Designing a Small Binder for an Autophagy-Related Protein

The target is an autophagy-related protein from Pentapetalae, and the binder is a 75-residue minibinder.

Target sequence: MAKSYFKQEHDLEKRRAEAARIREKYPDRIPVIVEKAERSDIPNIDKKKYLVPADLTVGQFVYVIRKRIKLSAEKAIFIFVDNVLPPTGAIMSAIYEEKKDEDGFLYVTYSGENTFGC

Starting binder: QEESEEEKKKIKKKYVVVPNVNEYKFKQFIKEEIKHHIRFIKVLERKLKKDPGDKRLRRQLRQLKEELIDLKKML

Predicted starting complex, target first:
Amino acid sequence: MAKSYFKQEHDLEKRRAEAARIREKYPDRIPVIVEKAERSDIPNIDKKKYLVPADLTVGQFVYVIRKRIKLSAEKAIFIFVDNVLPPTGAIMSAIYEEKKDEDGFLYVTYSGENTFGC
Amino acid sequence: QEESEEEKKKIKKKYVVVPNVNEYKFKQFIKEEIKHHIRFIKVLERKLKKDPGDKRLRRQLRQLKEELIDLKKML
């Protein structure tokens, strides 16, 4: 889905240069962009740019996002990469190498529904 | 570039640097989420007693219980 605010606000060359600089300065972390799915009423996140340890699992990253949006425990949250719900045990660096954008960022969408609104 | 330390400071202002998974702060975060889940499970159980046919509440309760199991595995 090409509806990323980050992609709309910054052209490809600027995004690519930023990601390359991040990877150079923090080679053991991956740069991730986190954005809310448009149709979800889950709270907005206050920061969209993340440097994630290479060995962090998807499930662990979900709880990082929950903390940032201060989501109450009774509310569900799901994350999507390429509109697909990754396994909770998957390693973020493996997903990065497989699914990173051409600009060098990994784009993650979060939603309160377990189906991406595609 | 000779301004590498200045550039890292600017990056840290714009990026959330997620702590390593073995750090004490990450474990404490998980423990707090466990506490919150337990509390809200009790709230939903109380609500479901008043409205046993509410399929949405039943689904939410199941989801919270599954999440609680996953949280405990992360400790």
């Amino acid at each position: 889905m090409a509806k990323s605010y980050f992609k709309q606000e910054h052209d490809l060359e600027k995004r690519r240069a930023e990601a390359a600089r991040i990877r150079e300065k923090y080679p053991d972390r991956i740069p991730v962009i986190v954005e809310k799915a448009e149709r979800s009423d889950i709270p907005n996140i206050d920061k969209k740019k993340y440097l994630v340890p290479a060995d962090l699992t998807v499930g662990q990253f979900v709880y990082v996002i929950r903390k940032r949006i201060k989501l109450s425990a009774e509310k569900a949250i799901f994350i999507f990469v390429d509109n697909v719900l990754p396994p909770t045990g998957a390693i973020m660096s493996a997903i990065y190498e497989e699914k990173k954008d051409e600009d060098g960022f990994l784009y993650v969408t979060y939603s309160g529904e377990n189906t991406f609104g595609c | 570039q000779e301004e590498s330390e200045e550039e890292k400071k600017k990056i840290k202002k714009k990026y959330v640097v997620v702590p390593n998974v073995n750090e004490y702060k990450f474990k404490q975060f998980i423990k707090e989420e466990i506490k919150h889940h337990i509390r809200f499970i009790k709230v939903l159980e109380r609500k479901l007693k008043k409205d046993p046919g509410d399929k949405r509440l039943r689904r939410q309760l199941r989801q919270l219980k599954e999440e609680l199991i996953d949280l405990k595995k992360m400790l």

Nothing here was measured in a lab: the structures are computed, and each effect is called from a structure prediction model's own score for the interface.

The first variant is V17W/L71I. V17 sits in the binder's loop after helix 1 and rests against the target's R29. L71, on helix 3, touches the target's Y63. According to the structural model, V17W/L71I leaves binding to the target essentially unaffected, so the starting design remains the incumbent. W17 now reaches Y26, R29 and L51 of the target, while I71 swaps Y63 for T88. The whole pose shifts and the binder's I11 loses I22 and K25, so the wider contact of the tryptophan may simply be offset by losses elsewhere.

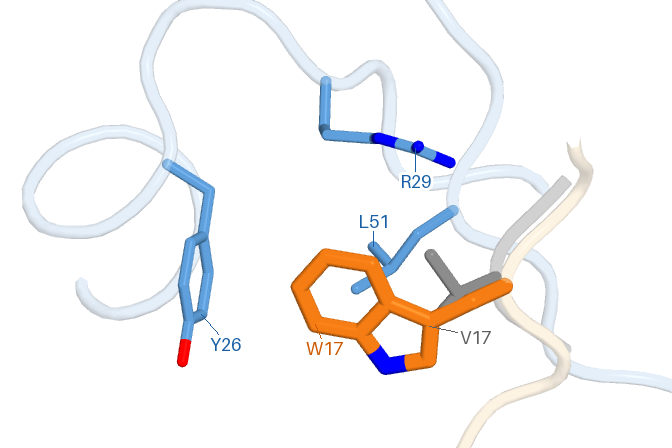
Close-up of V17W, with the old side chain in gray, the new one in orange and the target's Y26, R29 and L51 in blue. These views use one predicted model apiece and draw its polar contacts as dashes; a bond that most other predictions lack is treated as absent in the text.

Next comes E67Y, on helix 3. In the incumbent, E67 forms a salt bridge with the target's R66. Logged E67Y. Predicted affinity for the target: improved, by a plain margin, and the variant becomes the incumbent. Y67 keeps a hydrogen bond to R66 and also packs against R66, A76, I77 and F78. A likely reason is that the aromatic ring can use the nonpolar surface here, which a small charged side chain cannot.

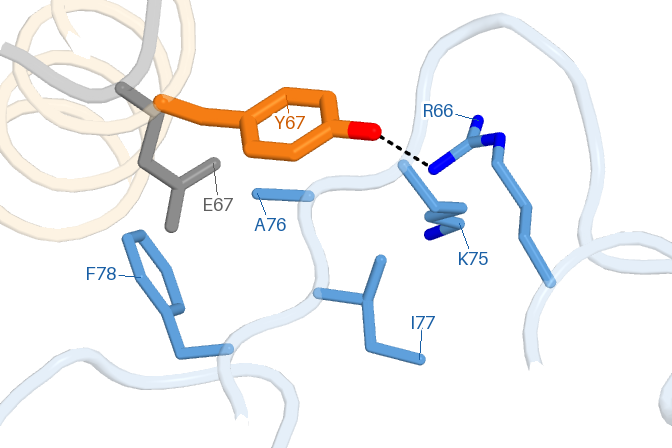
Close-up of E67Y, the old binder laid onto the new pose, with the target's R66, K75, A76, I77 and F78.

The third variant is K8W/V18Y/M74L. K8, on helix 1, contacts the target's Y26. V18, in the loop, lies against Y50, L51, V52, P53 and V64, and its backbone bonds to R29 and to the backbone of L51. M74, near the end of helix 3, touches G59 and T88. K8W/V18Y/M74L is predicted to impair binding, and by a large margin, so the incumbent stays. The model does not settle on a placement for the binder, so no new contacts can be read. Tyrosine's bulk at position 18 is one possible cause, but three substitutions came together and none can be singled out.

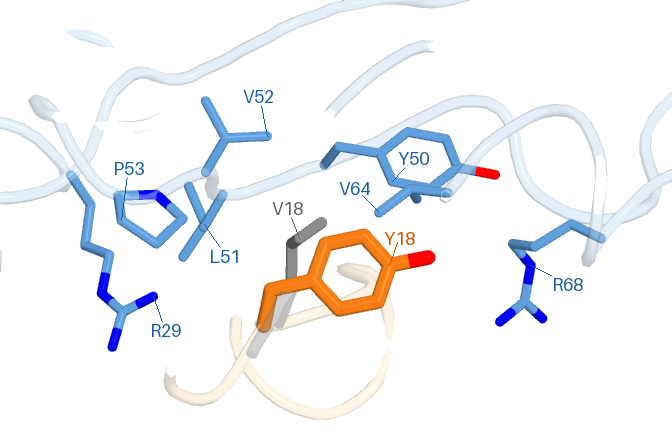
Close-up of V18Y, with the target's R29, Y50, L51, V52, P53, V64 and R68.

Y15D changes a single loop residue. Y15 hydrogen-bonds to the target's E18 and packs against E18, I22, K49, Y50, L51 and F105. According to the structural model, Y15D strongly decreases binding to the target, and the incumbent is kept. Again the model gives no reliable placement. Aspartate is small and negatively charged, so it probably cannot replace the contacts of the ring, and it would bring its charge close to that of E18.

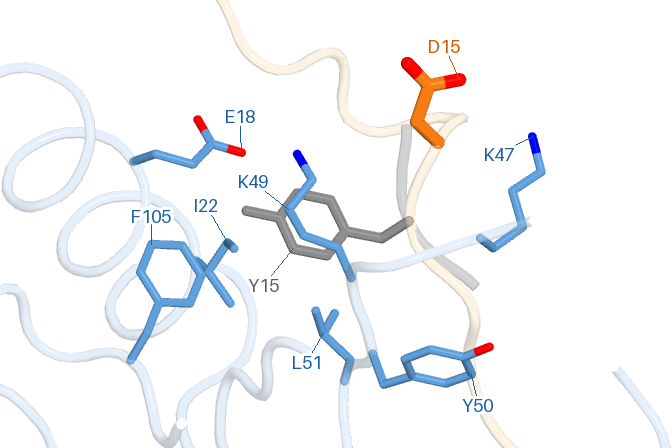
Close-up of Y15D, with the target's E18, I22, K47, K49, Y50, L51 and F105.

E66D/Y67L returns to helix 3. E66 touches the target's F78 and N114, and Y67 has the contacts with R66, A76, I77 and F78 described above. Logged E66D/Y67L. Predicted affinity for the target: worsened, by a plain margin, and the incumbent is unchanged. Neither new residue holds a steady contact with the target, and the binder's R59 also loses its salt bridge to E113. Leucine has neither the ring nor the hydroxyl of tyrosine, which may matter here, although the share owed to E66D is unknown.

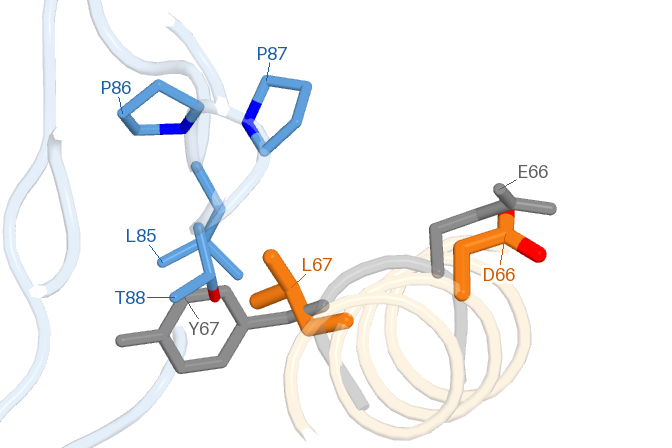
Close-up of Y67L and E66D, the old binder laid onto the new pose, with the target's L85, P86, P87 and T88.

E3F lies near the start of helix 1, where E3 has no steady contact with the target. E3F is predicted to make no real difference to binding, and the incumbent stays. F3 does land on the target's R21 and K25, but the binder's E7 loses its salt bridge with R21 and K8 loses its contacts with Y26. The gain and the losses seem to cancel.

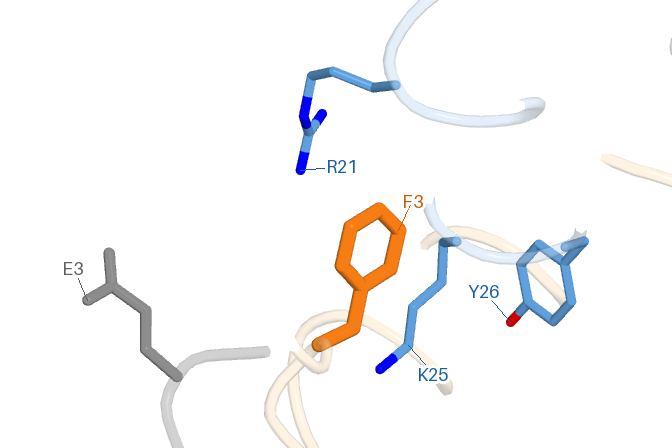
Close-up of E3F, the old binder laid onto the new pose, with the target's R21, K25 and Y26.

V43K is on helix 2, at a residue with no steady contact with the target. According to the structural model, V43K leaves binding to the target about where it was, and the incumbent is not replaced. K43 finds no partner on the target either. The one recorded loss is a backbone hydrogen bond from the binder's K8 to Y26. The position probably lies outside the interface, which would explain its tolerance.

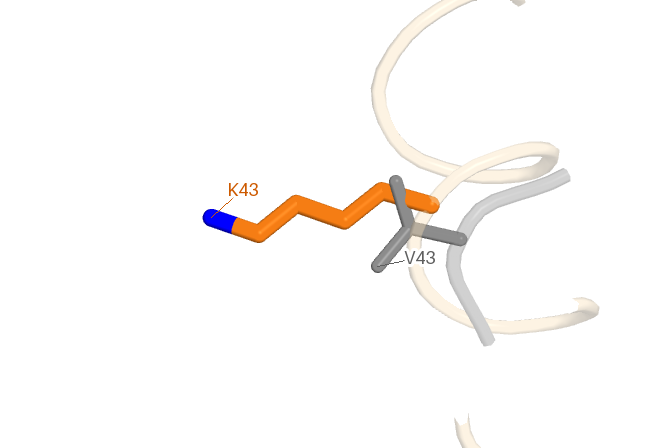
Close-up of V43K, where no target residue is close enough to be drawn.

K12I/F26Y/Q63Y touches all three helices. K12 makes only marginal contact with the target's Y26. F26 packs against G59, Q60 and Y63 of the target, and Q63 contacts E113 and hydrogen-bonds to N114. Logged K12I/F26Y/Q63Y. Predicted affinity for the target: worsened, by a large margin, so the incumbent holds. The binder's placement is too uncertain to interpret, and nothing separates the three substitutions, so the cause stays open.

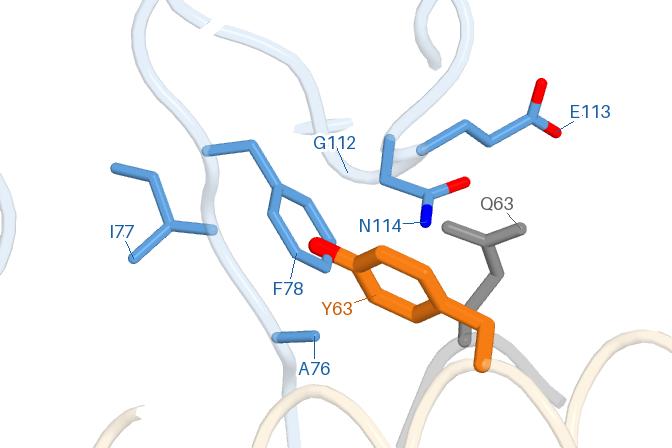
Close-up of Q63Y, the variant laid onto the earlier design's pose, with the target's A76, I77, F78, G112, E113 and N114.

E23Y is at the start of helix 2, where E23 hydrogen-bonds to the target's Q60. E23Y is predicted to make little or no difference to binding, and the incumbent stays. Y23 has no steady contact with the target, and the binder's E7 loses its salt bridge with R21 as well. Both polar contacts therefore appear to contribute little in this model.

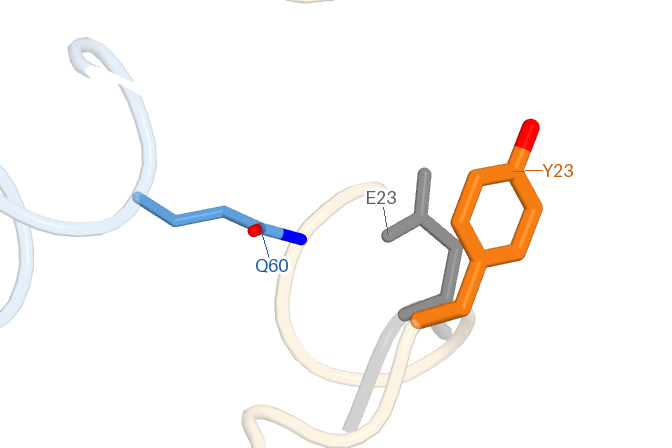
Close-up of E23Y, with the target's Q60.

E33Q/H36L is also on helix 2. E33 forms a salt bridge with the target's R66, while H36 has no steady contact. According to the structural model, E33Q/H36L increases binding to the target by a large margin, and it becomes the incumbent. Q33 only grazes R66, but L36 now lies against E74, and its neighbors H37 and F40 reach F78 and A76. Added nonpolar surface from leucine may help more than the lost charge pair hurts, though the two substitutions were never tested apart.

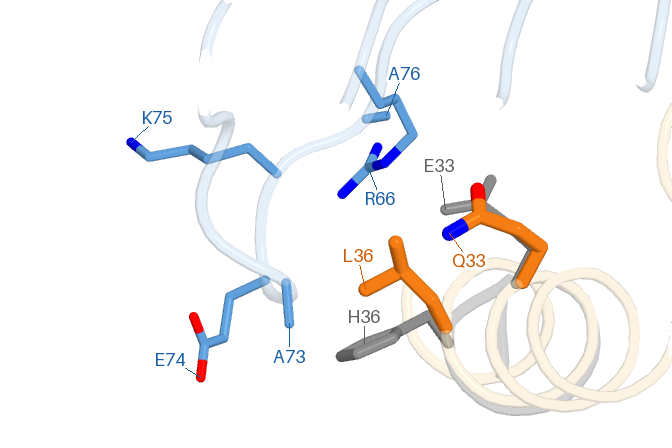
Close-up of H36L and E33Q, the old binder laid onto the new pose, with the target's R66, A73, E74, K75 and A76.

L44Y/Q63M/L64H spans helices 2 and 3. L44 has no steady contact with the target, Q63 makes marginal contact with N114 and T115, and L64 packs against F78. Logged L44Y/Q63M/L64H. Predicted affinity for the target: improved, by a plain margin, giving a new incumbent. Y44 and H64 both hydrogen-bond to E113, and M63 packs against F78. Polar groups near the charged E113 and a nonpolar one on F78 make chemical sense, but this variant cannot say which substitution matters.

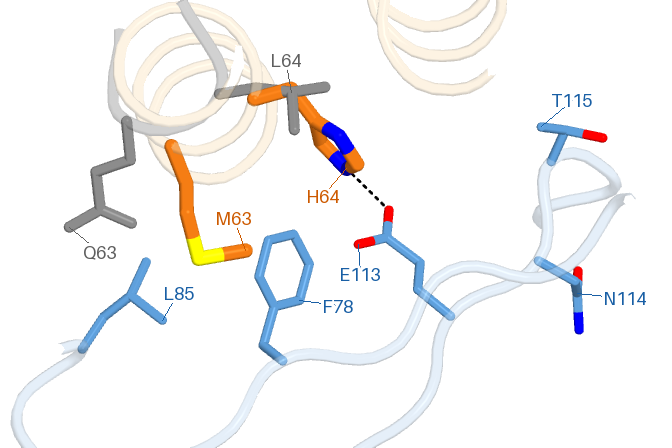
Close-up of L64H and Q63M, with the target's F78, L85, E113, N114 and T115.

I11L/M74Q pairs helix 1 with the end of helix 3. I11 packs against the target's I22, K25 and Y26, and M74 against T88 and G89. I11L/M74Q is predicted to make no clear difference to binding, so the incumbent stays. L11 keeps Y26 and picks up L51 in place of I22 and K25, and Q74 keeps T88. Isoleucine and leucine are close in size and polarity, which fits the small effect.

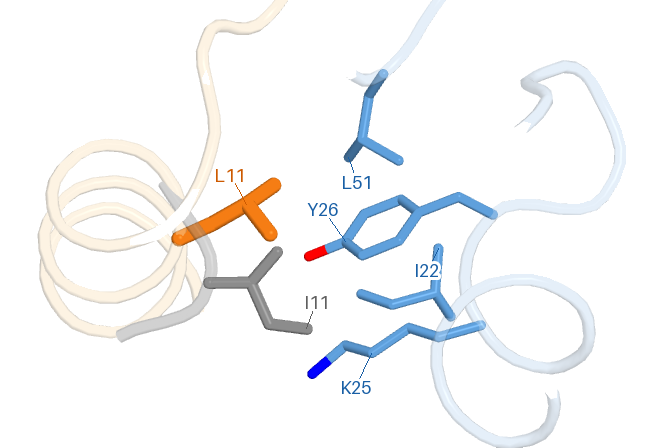
Close-up of I11L, with the target's I22, K25, Y26 and L51.

V18W/E23Y returns to two positions already tried. V18 has the same contacts as before, including its backbone bonds to R29 and L51, and E23 again hydrogen-bonds to the target's Q60. According to the structural model, V18W/E23Y strongly decreases binding to the target, and the incumbent is retained. W18 touches more residues, adding L56, F61 and I65, yet the backbone bond to R29 is gone. Since E23Y alone had little effect in an earlier background, the tryptophan is the likelier culprit, probably because it is too large for the site.

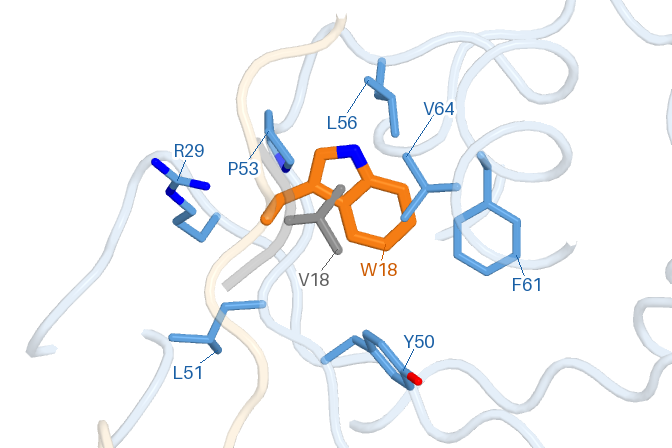
Close-up of V18W, with the target's R29, Y50, L51, P53, L56, F61 and V64.

I11L/Y44L puts leucine at both positions. I11 packs against the target's I22, K25 and Y26, while Y44 hydrogen-bonds to E113 and packs against it. Logged I11L/Y44L. Predicted affinity for the target: maintained, with the incumbent left in place. L11 again trades I22 and K25 for L51, and L44 has no steady contact with the target. The binder's Q60 still hydrogen-bonds to E113, now to that residue's backbone, which may be why the loss of the tyrosine shows so little.

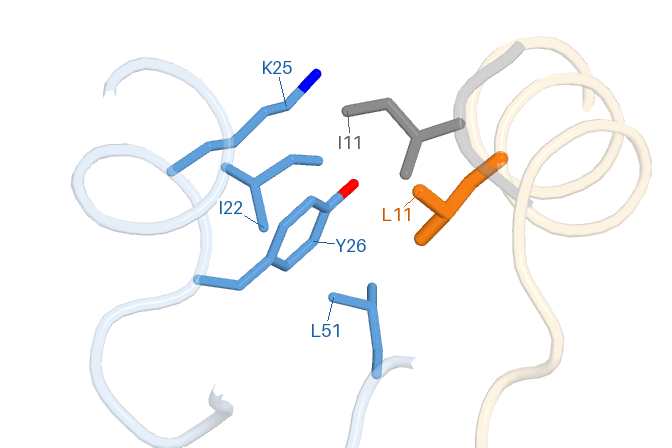
Close-up of I11L, with the target's I22, K25, Y26 and L51.

L71F is a single substitution on helix 3, where L71 makes only slight contact with the target's T88. L71F is predicted to improve binding, by a plain margin, and it becomes the incumbent. F71 packs against both G59 and T88, and nearby M63, E66 and Y67 gain contacts with F80, L85 and V62. The larger aromatic side chain probably covers surface that leucine leaves open.

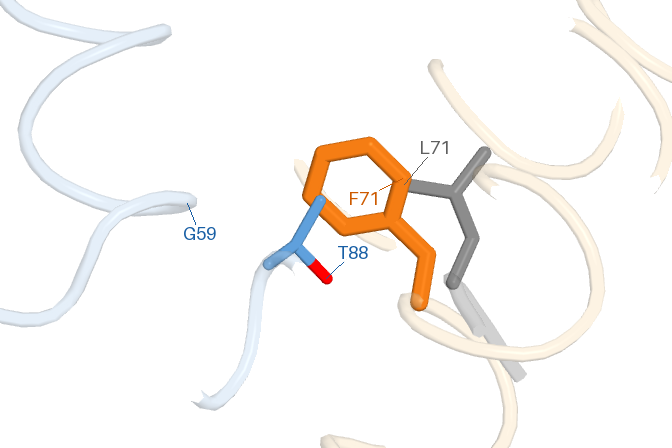
Close-up of L71F, with the target's G59 and T88.

M74Q is tested here on its own. M74 packs against the target's T57, T88 and G89. According to the structural model, M74Q leaves binding to the target roughly unchanged, and the incumbent stays. Q74 gives up T57 but keeps G89, and its side chain hydrogen-bonds to T88, including that residue's backbone. One kind of contact seems to replace the other.

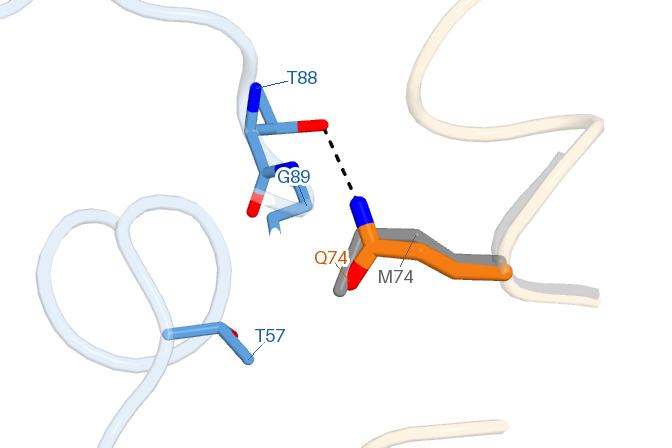
Close-up of M74Q, with the target's T57, T88 and G89.

The overall best is therefore the L71F variant, which carries E33Q, H36L, L44Y, Q63M, L64H, E67Y and L71F together and is predicted to bind far better than the starting design.

Final binder: QEESEEEKKKIKKKYVVVPNVNEYKFKQFIKEQIKLHIRFIKVYERKLKKDPGDKRLRRQLRMHKEYLIDFKKML

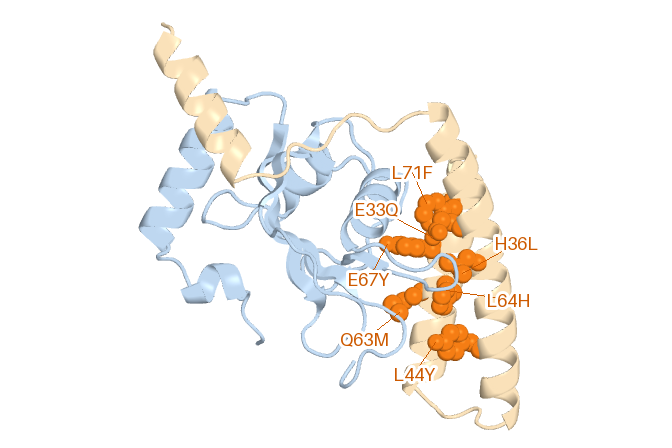
The whole final complex, with the target in pale blue, the binder in pale orange and the side chains that differ from the start as orange spheres.

What does this target want from a binder? The predictions favor a snug loop against its strand around K49 to P53. Position 15 should keep its tyrosine, which packs against a cluster of target residues and bonds to E18; aspartate there is strongly disfavored. Position 18 should stay a compact nonpolar residue such as valine, since both variants with a large aromatic there fared far worse, albeit alongside other substitutions.

Helix 3 carries the other clear lesson. Position 67 favors tyrosine, which in the final model packs on V62, F78, L85 and T88 and bonds to the backbone of I79. Glutamate did worse in a direct comparison, and leucine did worse alongside E66D. Position 71 favors phenylalanine over leucine, against G59 and T88.

Other preferences are less certain. Leucine at 36, methionine at 63 and histidine at 64 belong to favored combinations, but their separate shares are unknown, and tyrosine at 44 looks replaceable. Positions 11, 23, 43 and 74 seem to tolerate most of the changes tried, so they are reasonable places to adjust other properties. The habits to avoid are putting bulk at 18, putting a small charge in place of the ring at 15, and assuming that every added contact or salt bridge improves the predicted binding.